# Designing an antibody Fv against a Caulobacter MmcQ/YjbR family DNA-binding protein

Target sequence: MTPEAFRKLVLSFPRAREREVLGTREYRVRDRAFATWGWPQDGWITVKVPASEQEAFIRRYAACQSIPGRPGVMRLYLADVEENDIRPVVDAAWKLAVALD

Starting Fv, each chain numbered sequentially: VH: EVQLQESGPSLVKPSQTLSLTCSVTGDSKKSGRSSWIRKFPGNKLEYMGYIKSDDETYYHPSLKSRISITRDTSKNQYYLQLNSVTTEDTATYYCARSLGAYWGQGTSVTVSS VL: DIVLTQSPATLSVTPGDSVSLSCRASQSVQDLLHWYQQKSHESPRLLIKYGSTLFSGIPSRFSGSGSGTDFTLSINSVETEDFGMYFCQQRFNRLFTFGGGTKLEIK

Co-folded model of the target and the binder:
Amino acid sequence: MTPEAFRKLVLSFPRAREREVLGTREYRVRDRAFATWGWPQDGWITVKVPASEQEAFIRRYAACQSIPGRPGVMRLYLADVEENDIRPVVDAAWKLAVALD
Amino acid sequence: EVQLQESGPSLVKPSQTLSLTCSVTGDSKKSGRSSWIRKFPGNKLEYMGYIKSDDETYYHPSLKSRISITRDTSKNQYYLQLNSVTTEDTATYYCARSLGAYWGQGTSVTVSS
Amino acid sequence: DIVLTQSPATLSVTPGDSVSLSCRASQSVQDLLHWYQQKSHESPRLLIKYGSTLFSGIPSRFSGSGSGTDFTLSINSVETEDFGMYFCQQRFNRLFTFGGGTKLEIK
Repeated sequence: MTPEAFRKLVLSFPRAREREVLGTREYRVRDRAFATWGWPQDGWITVKVPASEQEAFIRRYAACQSIPGRPGVMRLYLADVEENDIRPVVDAAWKLAVALD
Repeated sequence: EVQLQESGPSLVKPSQTLSLTCSVTGDSKKSGRSSWIRKFPGNKLEYMGYIKSDDETYYHPSLKSRISITRDTSKNQYYLQLNSVTTEDTATYYCARSLGAYWGQGTSVTVSS
Repeated sequence: DIVLTQSPATLSVTPGDSVSLSCRASQSVQDLLHWYQQKSHESPRLLIKYGSTLFSGIPSRFSGSGSGTDFTLSINSVETEDFGMYFCQQRFNRLFTFGGGTKLEIK
């Protein structure tokens, strides 16, 4: 999917806001970032889900990868991703960010 | 569990059209690229192209004038059509999905008079 | 076009040896490189995705490293079932180009 489509998807969640940080775009609910675009470089996204759900997402979606030392945080190359696949992952991330407040 | 199976002729004459079918079973997820790859004699792999769930296609530029990839969602199948074949199209043909996680067993196709 | 050069073309080893296989890209492919194993009369098997991520169900003796242009597949303590062909594939552009392969064979 395109960066523009990903941005629209993430910002469709209630109270989601975009913040630019050091050349990356963070997507947040209040003080909680739940997704990014541009890390480690352009074309990549991260999504932070409950650590208990991470292995199921990795097993279901070949594009999902863990990051060593970052429980619950997954990275994906956006060109390998379709909206209908990533929407449940973003939803889980948004729910986590909302629940921790 | 996702399984892929190629089917079609093992022998095709030069100038004819090669038609192959990939049958997909056990895939609860319908999105992503449905790909065709071939392996030539001498262990050379070539990515031929893909079709997506929205019917978007991409073809290797060297094949673009001869190749067509299509799908039938009601049958959980997708297809390769390669027109005007020559002996250089002799290869083992594979279907693949999920970024290379799932491959069919391969089907050997010989193009010969 | 992105060219992937695998070396060596053939690697002869004894079971228990540790080995490294090289894949070099003619331009940066970031981390967008997969490694496959193909044994005789079998289809390719995904080993490593995105340069270093071990695919589900693959033994931990396999590992991948590198980014950009230089990539390495390592096998710690080769087992008899590991002999066969190994291919790298770039996924940086939609050509999805494969390398020429490395044959791992018994000495």

All structures and binding changes here were computed from predicted interfaces, not measured.

## Light position 50 and accompanying changes

Trial 1 changed light Y to I at position 50, in CDR-L2. The tyrosine had packed against target W44, A63 and Q65 and hydrogen-bonded to D80. In silico, affinity declined sharply relative to the starting design. No reliable pose emerged; isoleucine probably lacked the ring's reach and flat face.

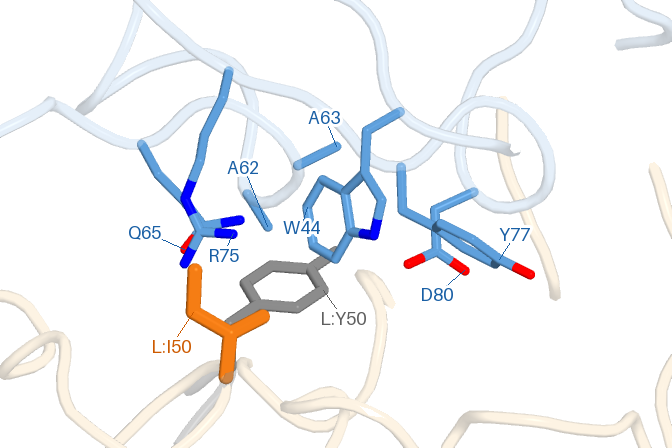
Light Y to I at position 50, overlaid on the earlier pose near target W44 and D80, with the old side chain gray, the new one orange and the target blue. Only one of the repeated predictions is pictured each time, with dashes for its possible hydrogen bonds; the text goes by what most predictions agree on, which may be fewer bonds.

Trial 2 replaced the same tyrosine, changing light Y to N at position 50. With this change, the Fv was predicted to bind far worse. Its placement was uncertain. Asparagine can hydrogen-bond, but was likely too small to span the site.

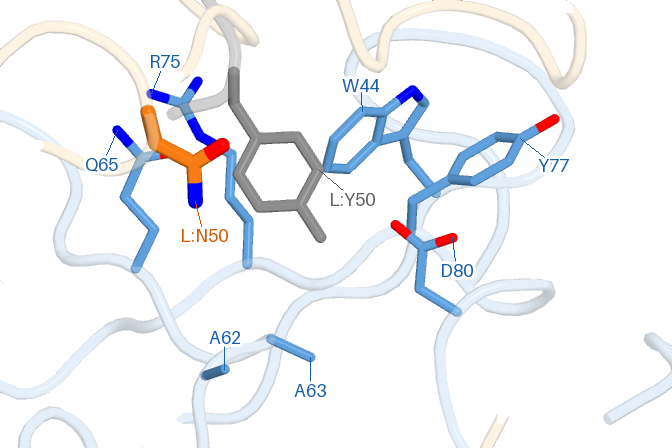
Light Y to N at position 50, with target W44, Q65 and D80.

Trial 3 paired light Y to M at position 50 with heavy S to I at position 53, where the CDR-H2 serine had grazed target E82. The pair was flagged for a large predicted affinity loss. Without a dependable pose, neither change could be singled out, though methionine again removed the ring.

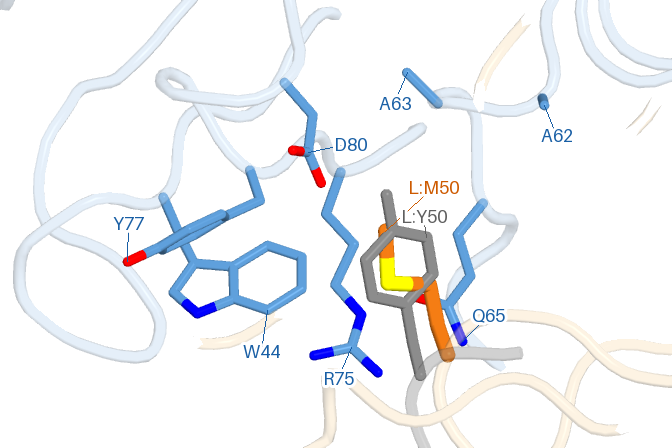
Light Y to M at position 50, with target W44, A63 and Q65.

Trial 4 changed light Y to K at position 50 and light F to W at position 92, a CDR-L3 residue in marginal contact with target Y77. The mutant's modelled binding was greatly diminished. No convincing complex formed. Lysine might have paired with target D80, but offered no aromatic surface; the tryptophan's effect could not be separated.

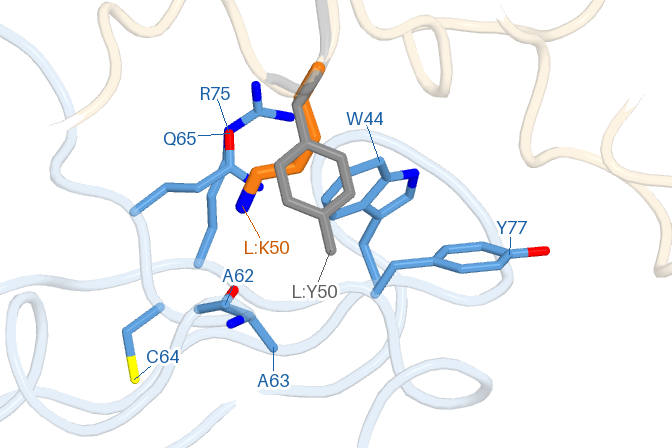
Light Y to K at position 50, overlaid on the earlier pose near target W44, Q65 and R75.

Trial 5 revisited those residues with light Y to W at position 50 and light F to L at position 92. Computed affinity improved over the starting design, making this variant the current lead. Light W50 packed against target A63, C64 and Q65, without tyrosine's W44 contact or D80 hydrogen bond, while light L92 only brushed Y77. A broad ring plausibly suited this surface, but either change could have supplied the gain.

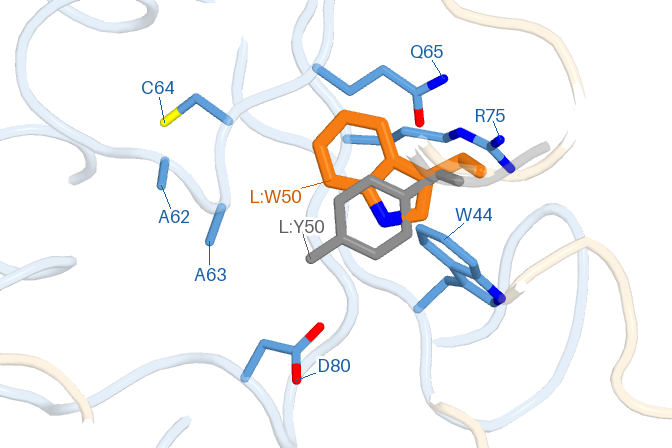
Light Y to W at position 50, with target A63, C64 and Q65.

## CDR-H3 and the CDR1 loops

Trial 6 changed heavy S to N at position 98, where the CDR-H3 serine had lightly touched target A62. The Fv was expected to bind far worse than the current lead. Yet the asparagine packed against A62 and hydrogen-bonded to its backbone. Elsewhere, light K49, T53 and R91 gained contacts, while light Q30 lost its packing on target Q41. These contacts did not explain so large a decline.

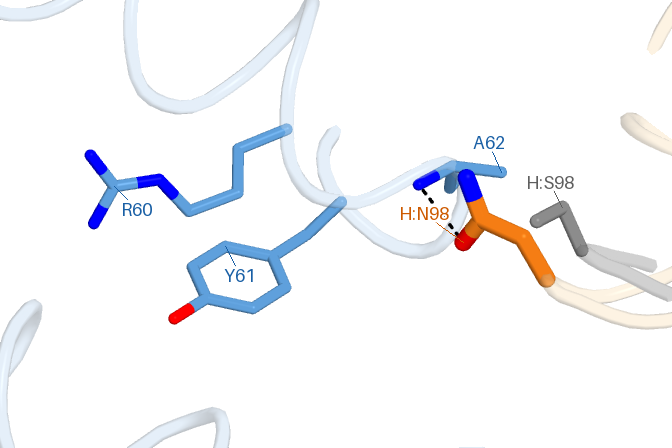
Heavy S to N at position 98, with target R60, Y61 and A62.

Trial 7 changed light L to T at position 32, in CDR-L1. The leucine had rested against target W44 and Y77. The change was flagged for a steep predicted affinity loss against the current lead. The pose was unresolved; in this background, the smaller threonine may have left those aromatics poorly covered.

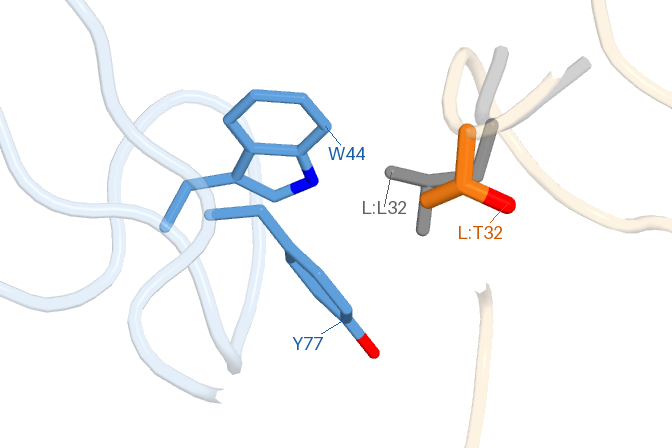
Light L to T at position 32, with target W44 and Y77.

Trial 8 combined heavy S to M at position 31 with light K to D at position 49. The CDR-H1 serine had hydrogen-bonded to target D85, and the framework lysine to the A62 backbone. Predicted binding was much weaker than the current lead's, with no trustworthy pose. Both changes removed hydrogen-bond donors, so either could have been responsible.

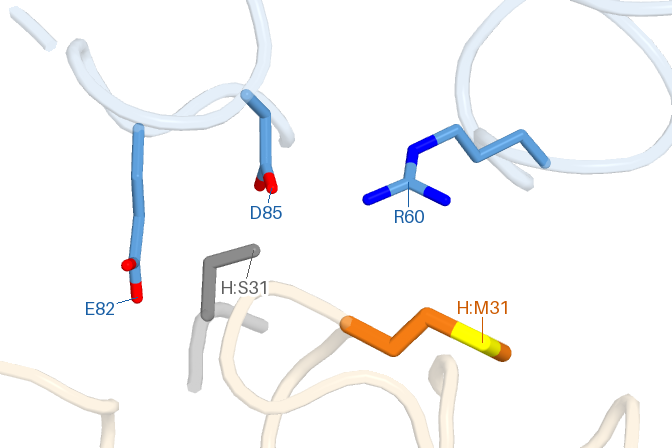
Heavy S to M at position 31, overlaid on the earlier pose near target E82 and D85.

Trial 9 changed heavy S to Q at position 31 and light D to E at position 31. The serine had bonded to target D85, and the aspartate had formed a salt bridge with R75. In silico, affinity fell far below the current lead's. The glutamate kept that bridge and light R91 gained one with target D80, but the glutamine packed on N84 instead of bonding to D85. Longer side chains may have fitted these polar sites poorly, though neither was tested alone.

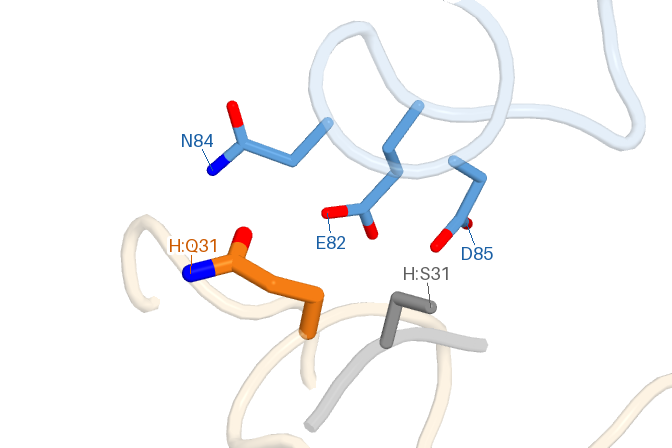
Heavy S to Q at position 31, with target N84 and D85.

Trial 10 changed heavy L to I at position 99 and light L to V at position 92. The heavy leucine had packed against target A62, A63 and D80; the light one had skimmed Y77. With both changes, the Fv was predicted to bind far worse than the current lead. No credible pose resulted. Branching nearer the backbone might have disrupted packing at either site.

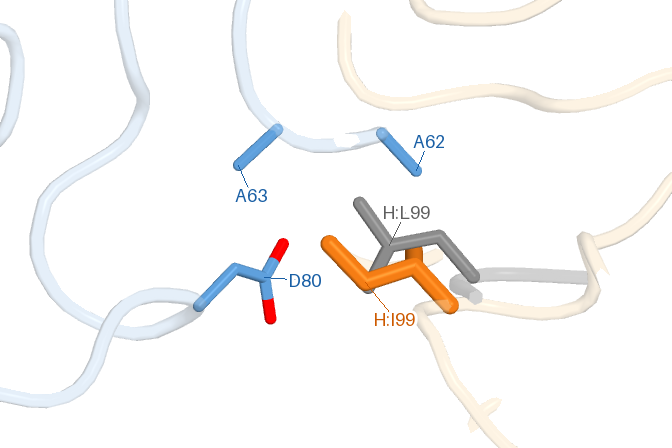
Heavy L to I at position 99, with target A62, A63 and D80.

## Around target W44 and Y77

Trial 11 changed light W to F at position 50 and light L to F at position 92, replacing the ring against target A63, C64 and Q65 and the leucine beside Y77. The pair was flagged for a large predicted affinity loss against the current lead. It had no settled pose, despite differing from the start only by light Y50's hydroxyl. That suggested a plain phenyl ring was insufficient.

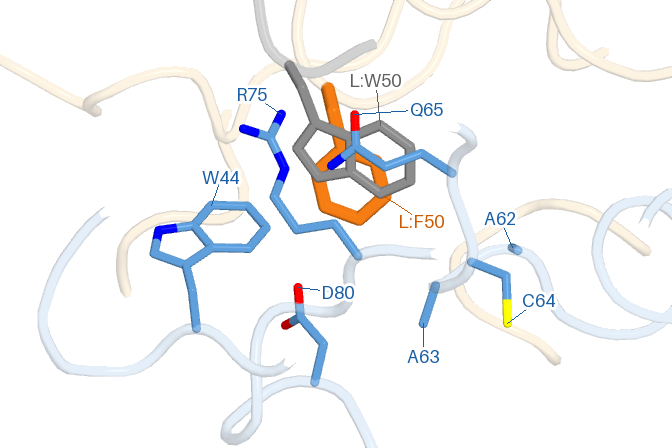
Light W to F at position 50, with target A63, C64 and Q65.

Trial 12 combined heavy S to N at position 98, which had grazed target A62, with light W to Y at position 50, which had covered A63, C64 and Q65. Modelled binding was enhanced, and this mutant became the current lead. The tyrosine recovered target W44 and the D80 hydrogen bond, while the asparagine bonded to the R60 and A62 backbones. Heavy S31, heavy S53 and light K49 gained contacts, though heavy R33 lost its D80 salt bridge. Only light position 50 differed from trial 6, so tyrosine suited this background better, perhaps by seating the Fv differently.

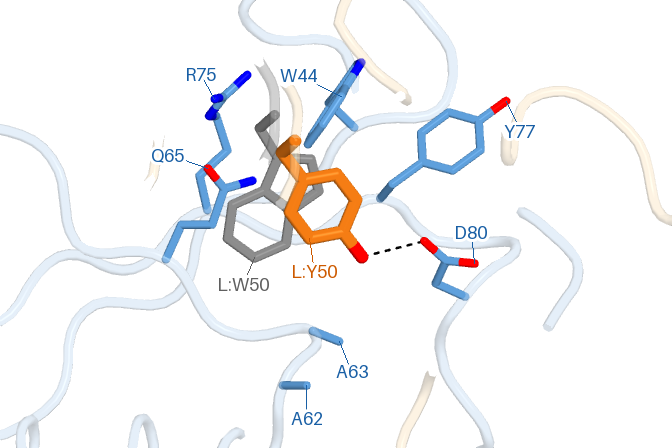
Light W to Y at position 50, with target W44, Q65 and D80.

Trial 13 again changed light L to T at position 32, replacing the leucine against target W44 and Y77. Computed affinity improved over the current lead, and the variant took its place. Threonine packed only on Y77, but heavy R33 regained its D80 salt bridge and the light L92 backbone hydrogen-bonded to Y77. Unlike in trial 7, light Y50 was there to cover W44, which may have allowed a smaller neighbor; heavy N98 also distinguished this background.

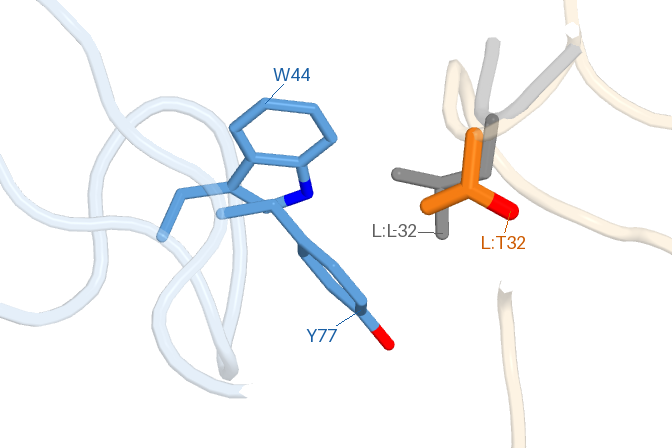
Light L to T at position 32, with target W44 and Y77.

## CDR-L3 at target D80

Trial 14 changed light R to Y at position 91, where arginine had formed a salt bridge with target D80. The Fv was expected to bind far worse than the current lead. Its pose was indeterminate, plausibly because a neutral ring could not replace the charge pairing.

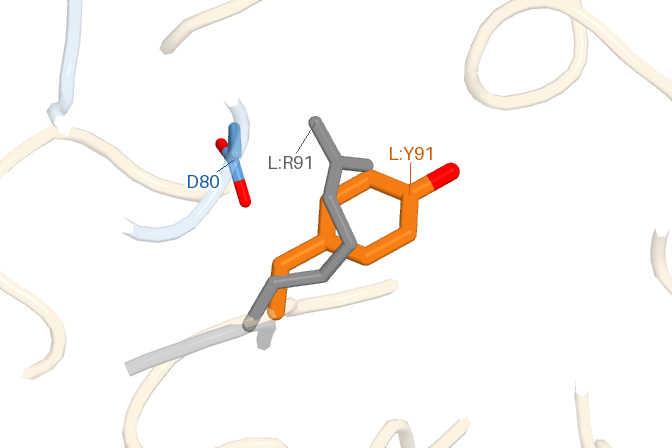
Light R to Y at position 91, with target D80.

Trial 15 replaced that same arginine, changing light R to S at position 91. This was flagged for a large predicted affinity loss against the current lead. Serine hydrogen-bonded to target D80 and light K49 gained packing on A62, but heavy R33 and N98 lost packing on D80 and A62, respectively. A neutral hydrogen bond apparently could not replace the salt bridge.

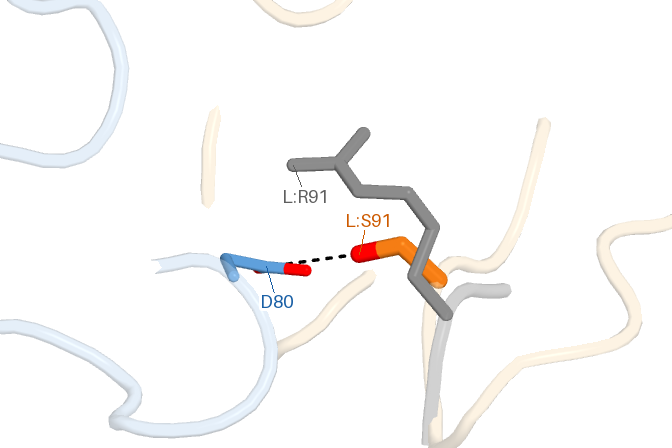
Light R to S at position 91, with target D80.

## The interface as a whole

The best design came from trial 13, carrying heavy S to N at position 98, light L to T at position 32 and light F to L at position 92. Its interface was confidently modelled, and its predicted binding was far better than the start's.

Final Fv: VH: EVQLQESGPSLVKPSQTLSLTCSVTGDSKKSGRSSWIRKFPGNKLEYMGYIKSDDETYYHPSLKSRISITRDTSKNQYYLQLNSVTTEDTATYYCARNLGAYWGQGTSVTVSS VL: DIVLTQSPATLSVTPGDSVSLSCRASQSVQDTLHWYQQKSHESPRLLIKYGSTLFSGIPSRFSGSGSGTDFTLSINSVETEDFGMYFCQQRLNRLFTFGGGTKLEIK

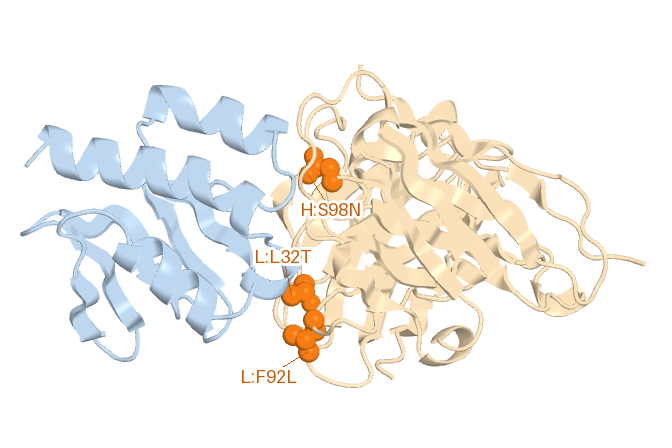
The final complex, with the target pale blue, the Fv pale orange and side chains differing from the start as orange spheres.

The predictions favored an aromatic with a hydrogen-bond donor at light position 50, against target A63 and Q65. Tyrosine, which also reached W44 and D80, was preferred alongside heavy N98, whose amide engaged the target backbone at R60 and A62. With that pair, a compact light T32 suited target Y77. Target D80 favored a positive partner at light position 91 and also paired with heavy R33.

Support for other positions came only from combined changes: a small hydroxyl at heavy S31 for target D85, a donor at light K49 for the target backbone, an acid at light D31 for R75, and leucines at heavy 99 and light 92. The predictions argued against non-aromatic residues or phenylalanine at light position 50, against neutralizing light R91, and against adding heavy N98 or light T32 singly alongside light W50.